# Reading a Nanobody Interface on RimM, One Swap at a Time

The target is RimM, a bacterial ribosome maturation factor, here from Eubacteriales. The site is built from strands and loops. Greasy residues such as V126, L138, P140, F145 and M164 lie near tyrosines Y25 and Y79, with charged K9 and E136 among them.

The binder is a nanobody, a single antibody domain that makes contact mainly through three loops, CDR1, CDR2 and CDR3. Residues are numbered sequentially along each chain shown. All structures and binding changes here are a model's computed predictions, not laboratory observations, and whether any design really binds is unknown.

Target sequence: MSEKILIGKIVNVFGLAGEVKVYNYSGSENRYEELEKIFAGGELYRIQQARRQKNMILLKLEGVDDRDAAERLRGKNVYMREEDLPELPEDEHYIRDIIGMEVFDEPSGRIIGTLKDVLTERAQPVYVVKTEDGGEVLIPGVPVFVKKIDETARRVTVALIEGMLP

Starting design, the first baseline: QVQLVESGGGLVQPGGSLRLSCVDSRSIFDYFMMNWYRQAPGKERELVAALIFGVTTYYADSVKGRFTISRDNAKNTVYLQMRDLKPEDTAVYYCNLIDAERKKAGPWGQGTQVTVSS

The predicted pose of the binder on its target:
């Protein structure tokens, strides 16, 4: 039985021809370029065109052909089915390379711990961080929380909110 | 203010089962991080289970295979099903829900006591 995976949110409209701006909640910059279809507002849409702009995606969806149609999608979450997930190219080799990196929280300016594991069984990775006091913290591998993985400095930069640490 | 209530704890014999519930006054949806923690006397609070964005589950090694986290979207409720309970599971259990979209954590509740007596 397929499960739906949250991969974004339609936050704005673009132009007059029905394009929408999507905030990318997936763990991949290329997610939308690799997909043929998505769900928004409980409805299935075929992707006609997708292109990236940093953490945003511009989508043209089949049947969404003017600004009014695009406006009706504003605020909707974007889902895919897990069975539609293409192969993730940055899996076990990359993950093994980043285990042990220190995790730096940008808002607090503090090192909060070290990367212990990455949960990758689903489309969105989840970083397991061992904190200085011996506990564990889970950080979803999405742009709102994970800002940079610096392989040279061996540091993962995150932006946590109050309450994500026990 | 937001209110969060844990329930379902109690006294149980080793090998028994309990199902904890967590009800939050907010509407729960897919972009939430849903966590269960526990704190035993004299120990630090530890994460035991999580359900991230409705899809990814995590379990601490000490409870893996015995605890199951789930949710009921219609009831805005998160569950922790505990089976094969052991004395070392004795603790106050806390639910913590984080709205990742609004970047806002809910408050800590009072917790629910689970006691496993041999």
């Amino acid at each position: 039985m397929s499960e739906k995976i949250l991969i974004g949110k339609i936050v704005n409209v673009f132009g007059l021809a029905g394009e929408v701006k999507v905030y990318n909640y997936s763990g991949s910059e290329n997610r939308y370029e690799e997909l043929e279809k998505i769900f928004a507002g409980g409805e299935l849409y075929r992707i006609q065109q997708a292109r990236r702009q940093k953490n945003m995606i511009l989508l043209k969806l089949e049947g969404v052909d003017d600004r009014d149609a695009a406006e009706r999608l504003r605020g909707k979450n974007v889902y895919m089915r897990e069975e539609d997930l293409p192969e993730l190219p940055e899996d076990e080799h990359y993950i093994r390379d980043i285990i042990g990196m220190e995790v730096f929280d940008e808002p607090s300016g503090r090192i909060i711990g070290t990367l212990k594991d990455v949960l990758t069984e689903r489309a969105q990775p989840v970083y397991v961080v061992k904190t200085e006091d011996g506990g564990e913290v889970l950080i979803p591998g999405v742009p709102v929380f994970v800002k940079k993985i610096d392989e040279t400095a061996r540091r993962v930069t995150v932006a946590l909110i109050e309450g994500m640490l026990p | 203010q937001v209110q969060l209530v844990e329930s379902g704890g109690g006294l149980v014999q080793p090998g028994g089962s309990l199902r904890l519930s967590c009800v939050d006054s907010r509407s729960i949806f897919d972009y939430f991080m849903m966590n269960w923690y526990r704190q035993a006397p004299g120990k630090e609070r530890e994460l035991v289970a999580a359900l991230i964005f409705g899809v990814t589950t995590y379990y601490a090694d000490s409870v893996k295979g015995r605890f199951t986290i789930s949710r009921d979207n219609a009831k805005n409720t998160v569950y922790l099903q505990m089976r094969d309970l052991k004395p070392e599971d004795t603790a106050v259990y806390y639910c913590n829900l984080i709205d990742a979209e609004r970047k806002k954590a809910g408050p800590w509740g009072q917790g629910t006591q689970v006691t496993v007596s041999s």

In the starting pose, CDR1 meets Y25 and Y79, CDR2 covers V126, L138 and P140, and CDR3 reaches K9, F145 and I161.

## 1. F29N, A50R and I52D

What if CDR1 takes F29N while CDR2 takes A50R and I52D?

Result: Predicted affinity falls sharply, so the baseline stays. In the baseline, I52 sits against the target's V126 and P140, A50 only grazes L138, and F29 has no steady contact. The variant has no reliable modelled pose, so its new contacts can't be read. One likely problem is I52D, which puts a negative charge against greasy residues, but the three swaps aren't separated.

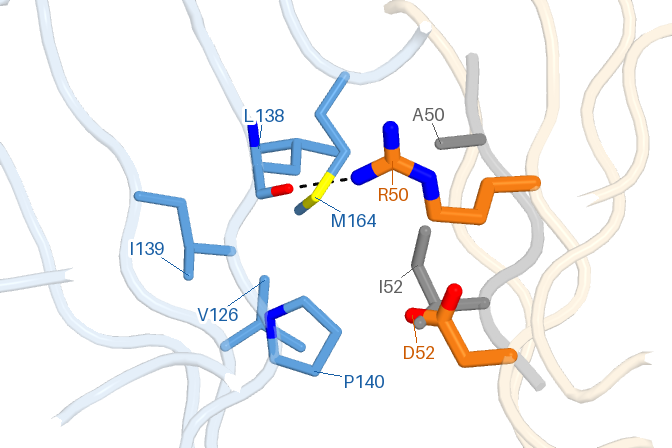
Close-up of I52D and A50R near the target's V126, L138, I139, P140 and M164, with old side chains gray, new ones orange and target residues blue. Throughout, dashed lines are the polar contacts of just the one model drawn; only those that persist from model to model count as bonds in the text.

## 2. Y58P

What if Y58, in CDR2, becomes proline?

Result: The modelled interface deteriorates, and the baseline is unchanged. Y58 packs on the target's L119 and L138 and hydrogen-bonds to E136; P58 keeps only the L138 contact. Proline has neither the ring nor the hydroxyl of tyrosine, which probably explains the loss. New contacts from F29 to Y79 and from F32 to F145 don't make up for it.

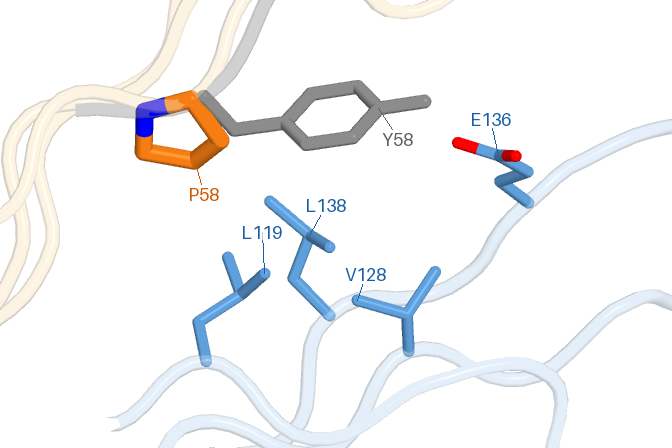
Close-up of Y58P with the target's L119, V128, E136 and L138.

## 3. D30T and F32L

What if two CDR1 residues change together, D30T and F32L?

Result: The modelled interaction gets stronger, and both swaps join the baseline. D30 gives up a hydrogen bond to the target's Y79, and T30 rests on N77 instead. F32 has no steady contact, whereas L32 packs on L6, Y25, P140 and F145. A compact greasy side chain seems to suit this patch, though the pair was tested only together.

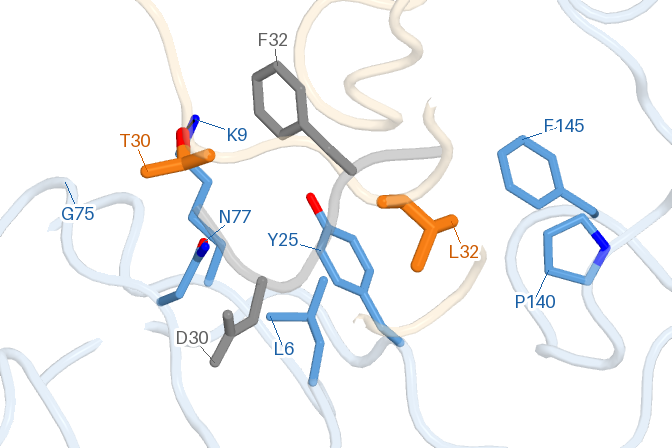
Close-up of D30T and F32L with the target's L6, K9, Y25, G75, N77, P140 and F145, the old binder laid onto the new pose.

## 4. E101D

What if E101, in CDR3, becomes the shorter acid aspartate?

Result: This swap is predicted to boost binding, and D101 enters the baseline. E101 forms a salt bridge with the target's K9 and also packs on V11 and Y23. D101 keeps the salt bridge and packs on K9 itself, but loses the other two. The negative charge still has its positive partner; why the shorter acid does better isn't clear from the contacts.

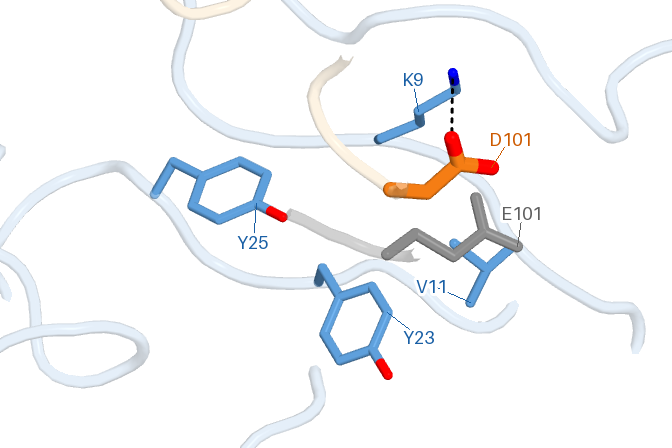
Close-up of E101D with the target's K9, V11, Y23 and Y25.

## 5. F53L and Y58E

What if CDR2 takes F53L and Y58E at once?

Result: Predicted affinity drops steeply, and neither swap is kept. F53 packs on the target's Q124, V126, P140 and V142 and shares a backbone hydrogen bond with L6, while Y58 hydrogen-bonds to E136. No dependable pose emerges for the variant. Y58E plausibly hurts by setting a negative charge beside the negative E136, but F53L may contribute too.

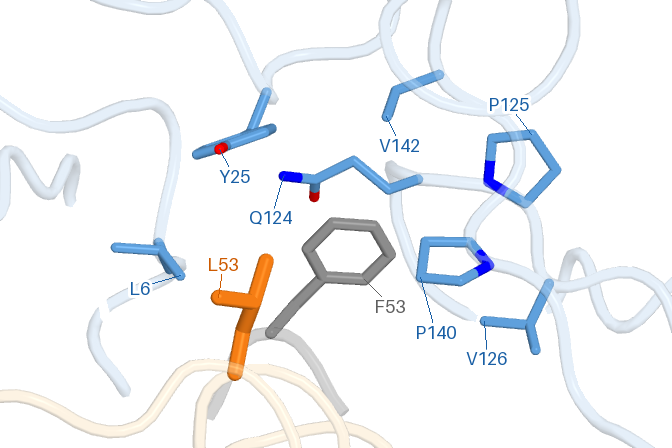
Close-up of F53L with the target's L6, Y25, Q124, P125, V126, P140 and V142, the variant laid onto the earlier design's pose.

## 6. I52K, T57D and A100G

What if CDR2 takes I52K and T57D while CDR3 takes A100G?

Result: The modelled interaction becomes much weaker, and the baseline holds. I52 lies on the target's V126 and P140, T57 just brushes L119, and A100 touches K9 and Y25, with its backbone hydrogen-bonded to Y25. The model can't place the variant with confidence. Putting lysine's charge where isoleucine meets greasy residues is a likely fault, though the blame can't be divided.

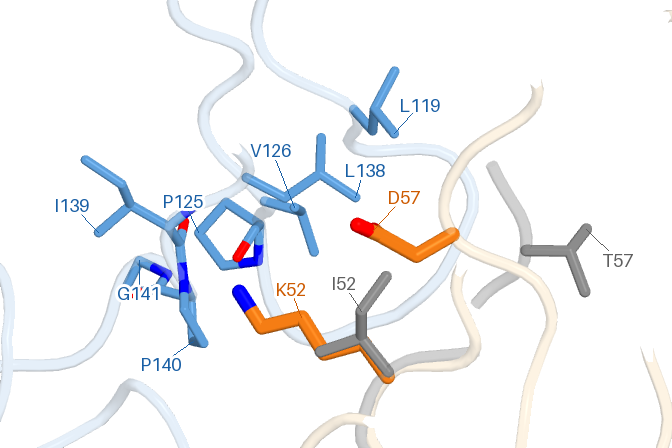
Close-up of I52K and T57D with the target's L119, P125, V126, L138, I139, P140 and G141, the variant laid onto the earlier design's pose.

## 7. F29D, Y58K and K104V

What if F29D in CDR1, Y58K in CDR2 and K104V in CDR3 arrive together?

Result: The modelled interface improves, and all three swaps are carried forward. Y58 hydrogen-bonds to the target's E136; K58 forms a salt bridge with it and packs on L119, V128 and L138. At position 29, the backbone now hydrogen-bonds to N77 and Y79. V104, like K104, makes only marginal contact. Opposite charges at K58 and E136 offer a sensible reason, but no single swap is isolated.

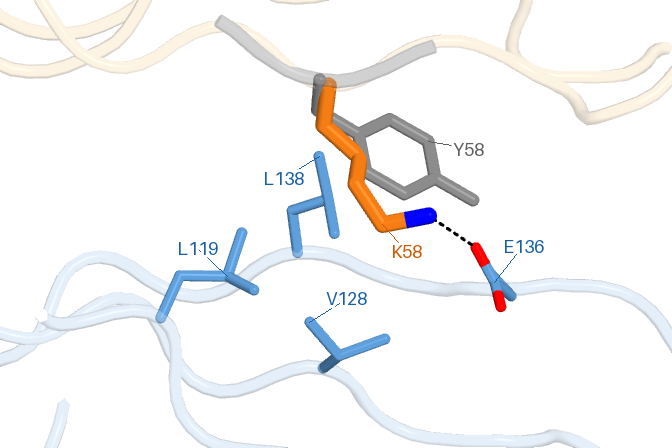
Close-up of Y58K with the target's L119, V128, E136 and L138.

## 8. L32D, N35D and V55A

What if CDR1 takes L32D and N35D while CDR2 takes V55A?

Result: This variant is predicted to impair binding severely, so the baseline remains. L32 packs on the target's P140 and F145, N35 lightly touches G163, and V55 packs on E3, I5 and R122, with a backbone hydrogen bond to R122. The variant's pose is too uncertain to interpret. L32D probably suffers from placing charge on a greasy patch, but the other swaps could matter as well.

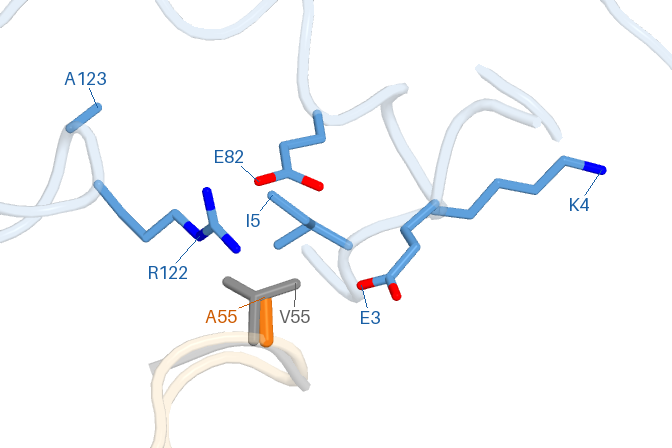
Close-up of V55A with the target's E3, K4, I5, E82, R122 and A123.

## 9. A100D

What if A100, in CDR3, becomes aspartate?

Result: Predicted affinity falls by a large margin, and A100 stays. The new contacts look attractive: D100 forms a salt bridge with the target's K9 and hydrogen-bonds to Y25. Yet D101 loses its own salt bridge with K9, R102 no longer packs on V144, and K58 no longer packs on L119. Two neighboring acids may be competing for one lysine, though that hardly accounts for so large a drop.

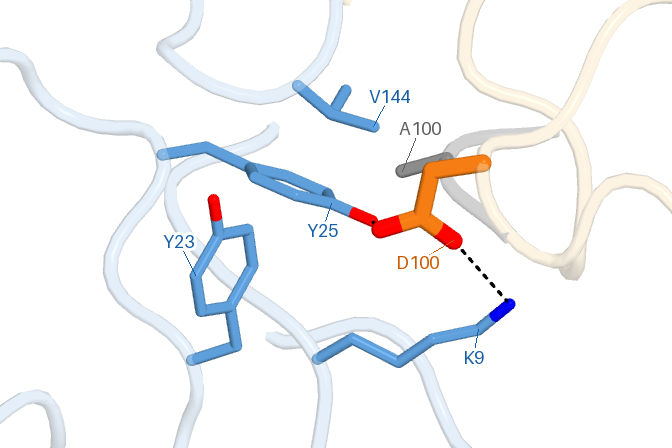
Close-up of A100D with the target's K9, Y23, Y25 and V144.

## 10. D29E, L32P and I98T

What if CDR1 takes D29E and L32P while CDR3 takes I98T?

Result: The modelled interface deteriorates badly, and no swap is adopted. The backbone of D29 hydrogen-bonds to the target's N77 and Y79, L32 packs on P140 and F145, and I98 packs on F145, I161, G163 and M164. There is no trustworthy pose to show what replaces these. I98T puts a smaller, more polar side chain in greasy surroundings, a possible but unisolated cause.

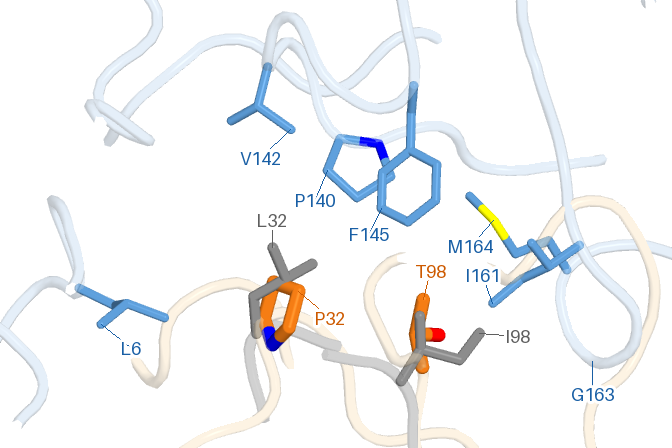
Close-up of I98T and L32P with the target's L6, P140, V142, F145, I161, G163 and M164, the variant laid onto the earlier design's pose.

## 11. D29Y, F53H and I98W

What if one variant combines D29Y in CDR1, F53H in CDR2 and I98W in CDR3?

Result: Binding is predicted to diminish greatly, leaving the baseline as it was. F53 packs on the target's A123, Q124, V126, P140 and V142, and I98 fills a spot by F145, I161, G163 and M164. The modelled pose is again unreliable. Tryptophan may be too large for the place isoleucine occupies, but F53H and D29Y change at the same time.

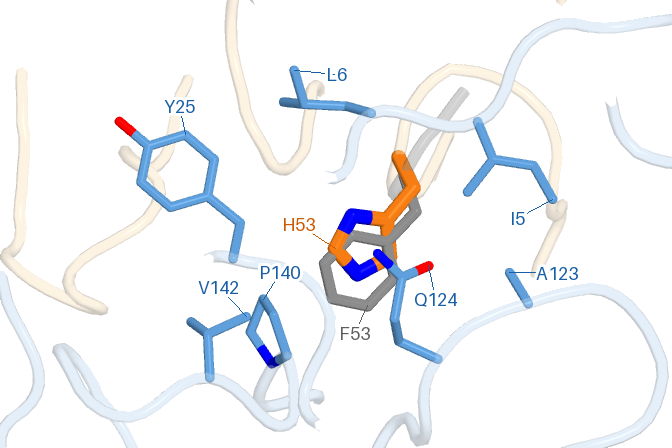
Close-up of F53H with the target's I5, L6, Y25, A123, Q124, P140 and V142, the variant laid onto the earlier design's pose.

## 12. R102Q

What if R102, in CDR3, becomes glutamine?

Result: The modelled interaction gets weaker, and R102 is retained. Its side chain hydrogen-bonds to the backbone of the target's A159 and L160 and packs on V144, A159 and I161. Q102 still packs on V144 and I161 and adds F145, but those hydrogen bonds disappear. Glutamine is shorter and uncharged, so losing them is the likeliest reason.

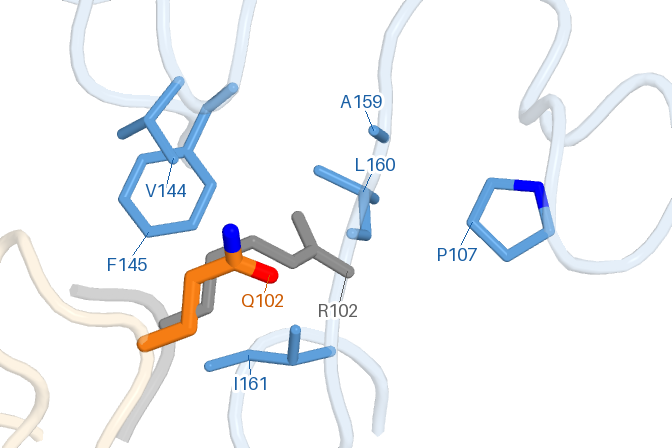
Close-up of R102Q with the target's P107, V144, F145, A159, L160 and I161.

## 13. D29Y and L32Y

What if both CDR1 positions, 29 and 32, become tyrosine?

Result: Predicted affinity declines heavily, and the baseline keeps D29 and L32. Y29 packs on the target's Y79 and keeps a backbone hydrogen bond there, but loses the one to N77. Y32 gains Y25 and V142, keeps F145 and gives up P140. Elsewhere, V55 loses its backbone hydrogen bond to R122. Tyrosine's greater bulk at position 32 may disturb the fit, but the contacts don't settle it.

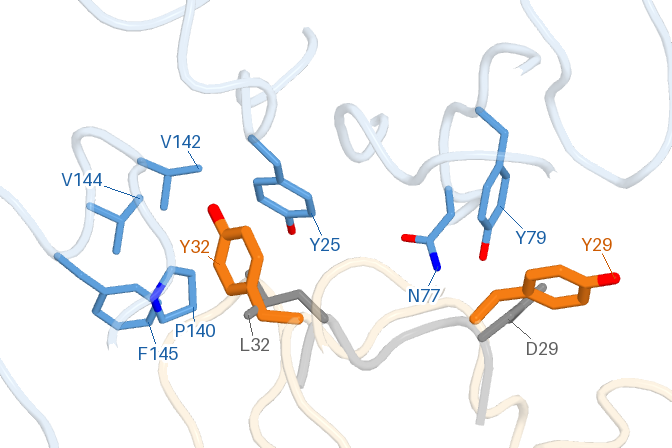
Close-up of L32Y and D29Y with the target's Y25, N77, Y79, P140, V142, V144 and F145.

## 14. T30D, L32F and V55E

What if CDR1 takes T30D and L32F while CDR2 takes V55E?

Result: The modelled interaction is far weaker, and the baseline stands. T30 barely meets the target's N77, L32 packs on P140 and F145, and V55 packs on E3, I5 and R122. The variant yields no pose worth reading. V55E brings a negative charge near the negative E3, a possible penalty, although the positive R122 is also close and the swaps aren't separated.

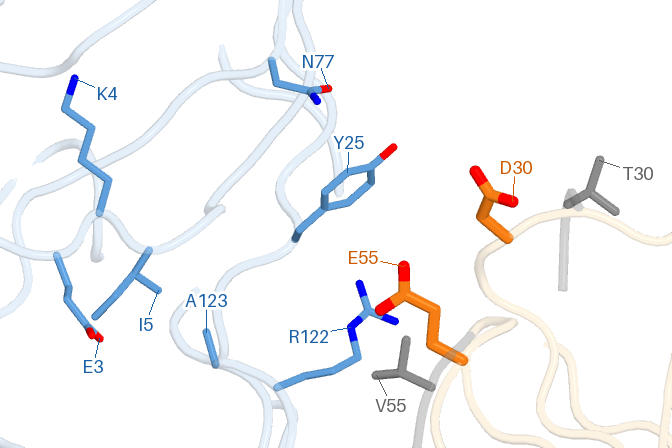
Close-up of V55E and T30D with the target's E3, K4, I5, Y25, N77, R122 and A123.

## 15. V104M

What if V104, in CDR3, becomes the longer methionine?

Result: The swap is predicted to diminish binding, so V104 remains. V104 only skims the target's I161 and E162, while M104 packs on both. Even so, V55 loses its backbone hydrogen bond to R122 and K58 loses its packing on L119. The contacts don't show why these distant losses accompany the swap.

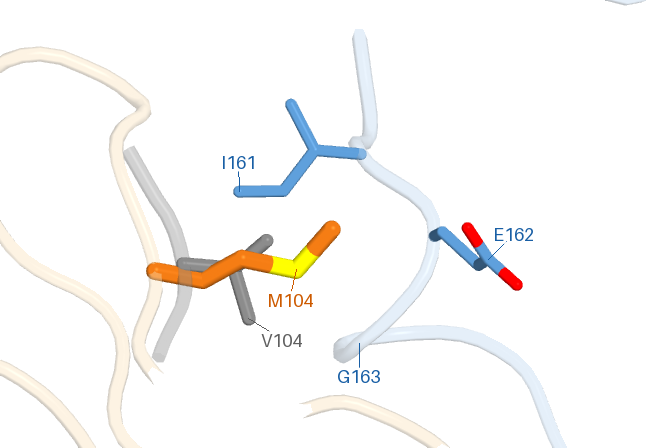
Close-up of V104M with the target's I161, E162 and G163, the old binder laid onto the new pose.

## The final design

The overall best is the baseline carrying F29D, D30T, F32L, Y58K, E101D and K104V. Its predicted affinity is far higher than that of the starting design.

Final sequence: QVQLVESGGGLVQPGGSLRLSCVDSRSIDTYLMMNWYRQAPGKERELVAALIFGVTTKYADSVKGRFTISRDNAKNTVYLQMRDLKPEDTAVYYCNLIDADRKVAGPWGQGTQVTVSS

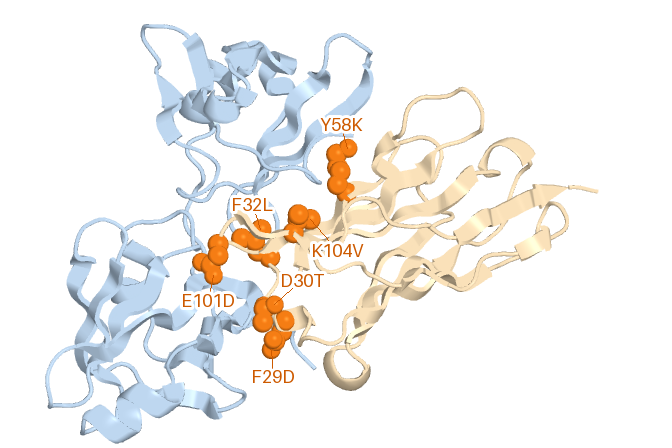
The whole final complex, with the target pale blue, the binder pale orange and the side chains that differ from the start shown as orange spheres.

## What this target wants from a binder

The predictions favor a greasy center with well-matched charges around it. I52, F53 and I98 cover the target's V126, P140, F145 and I161, and L32 and V55 extend that contact. The sensible default is to keep these side chains greasy and close to their present size. Every replacement tried at 52, 53, 55 and 98 fares far worse, but always in combination, so this is a pattern rather than proof for any one position.

Charge pays where it has a partner. Position 58 favors lysine facing E136, position 101 favors aspartate facing K9, and position 102 favors arginine reaching the backbone of A159 and L160. The evidence is cleanest for 101 and 102, which were tested alone.

The predictions advise against charge on the greasy center, proline or an acid at 58, and a second acid at 100, where small alanine does better. At 104, valine is preferred to methionine despite touching less. More contacts, then, don't guarantee a better prediction.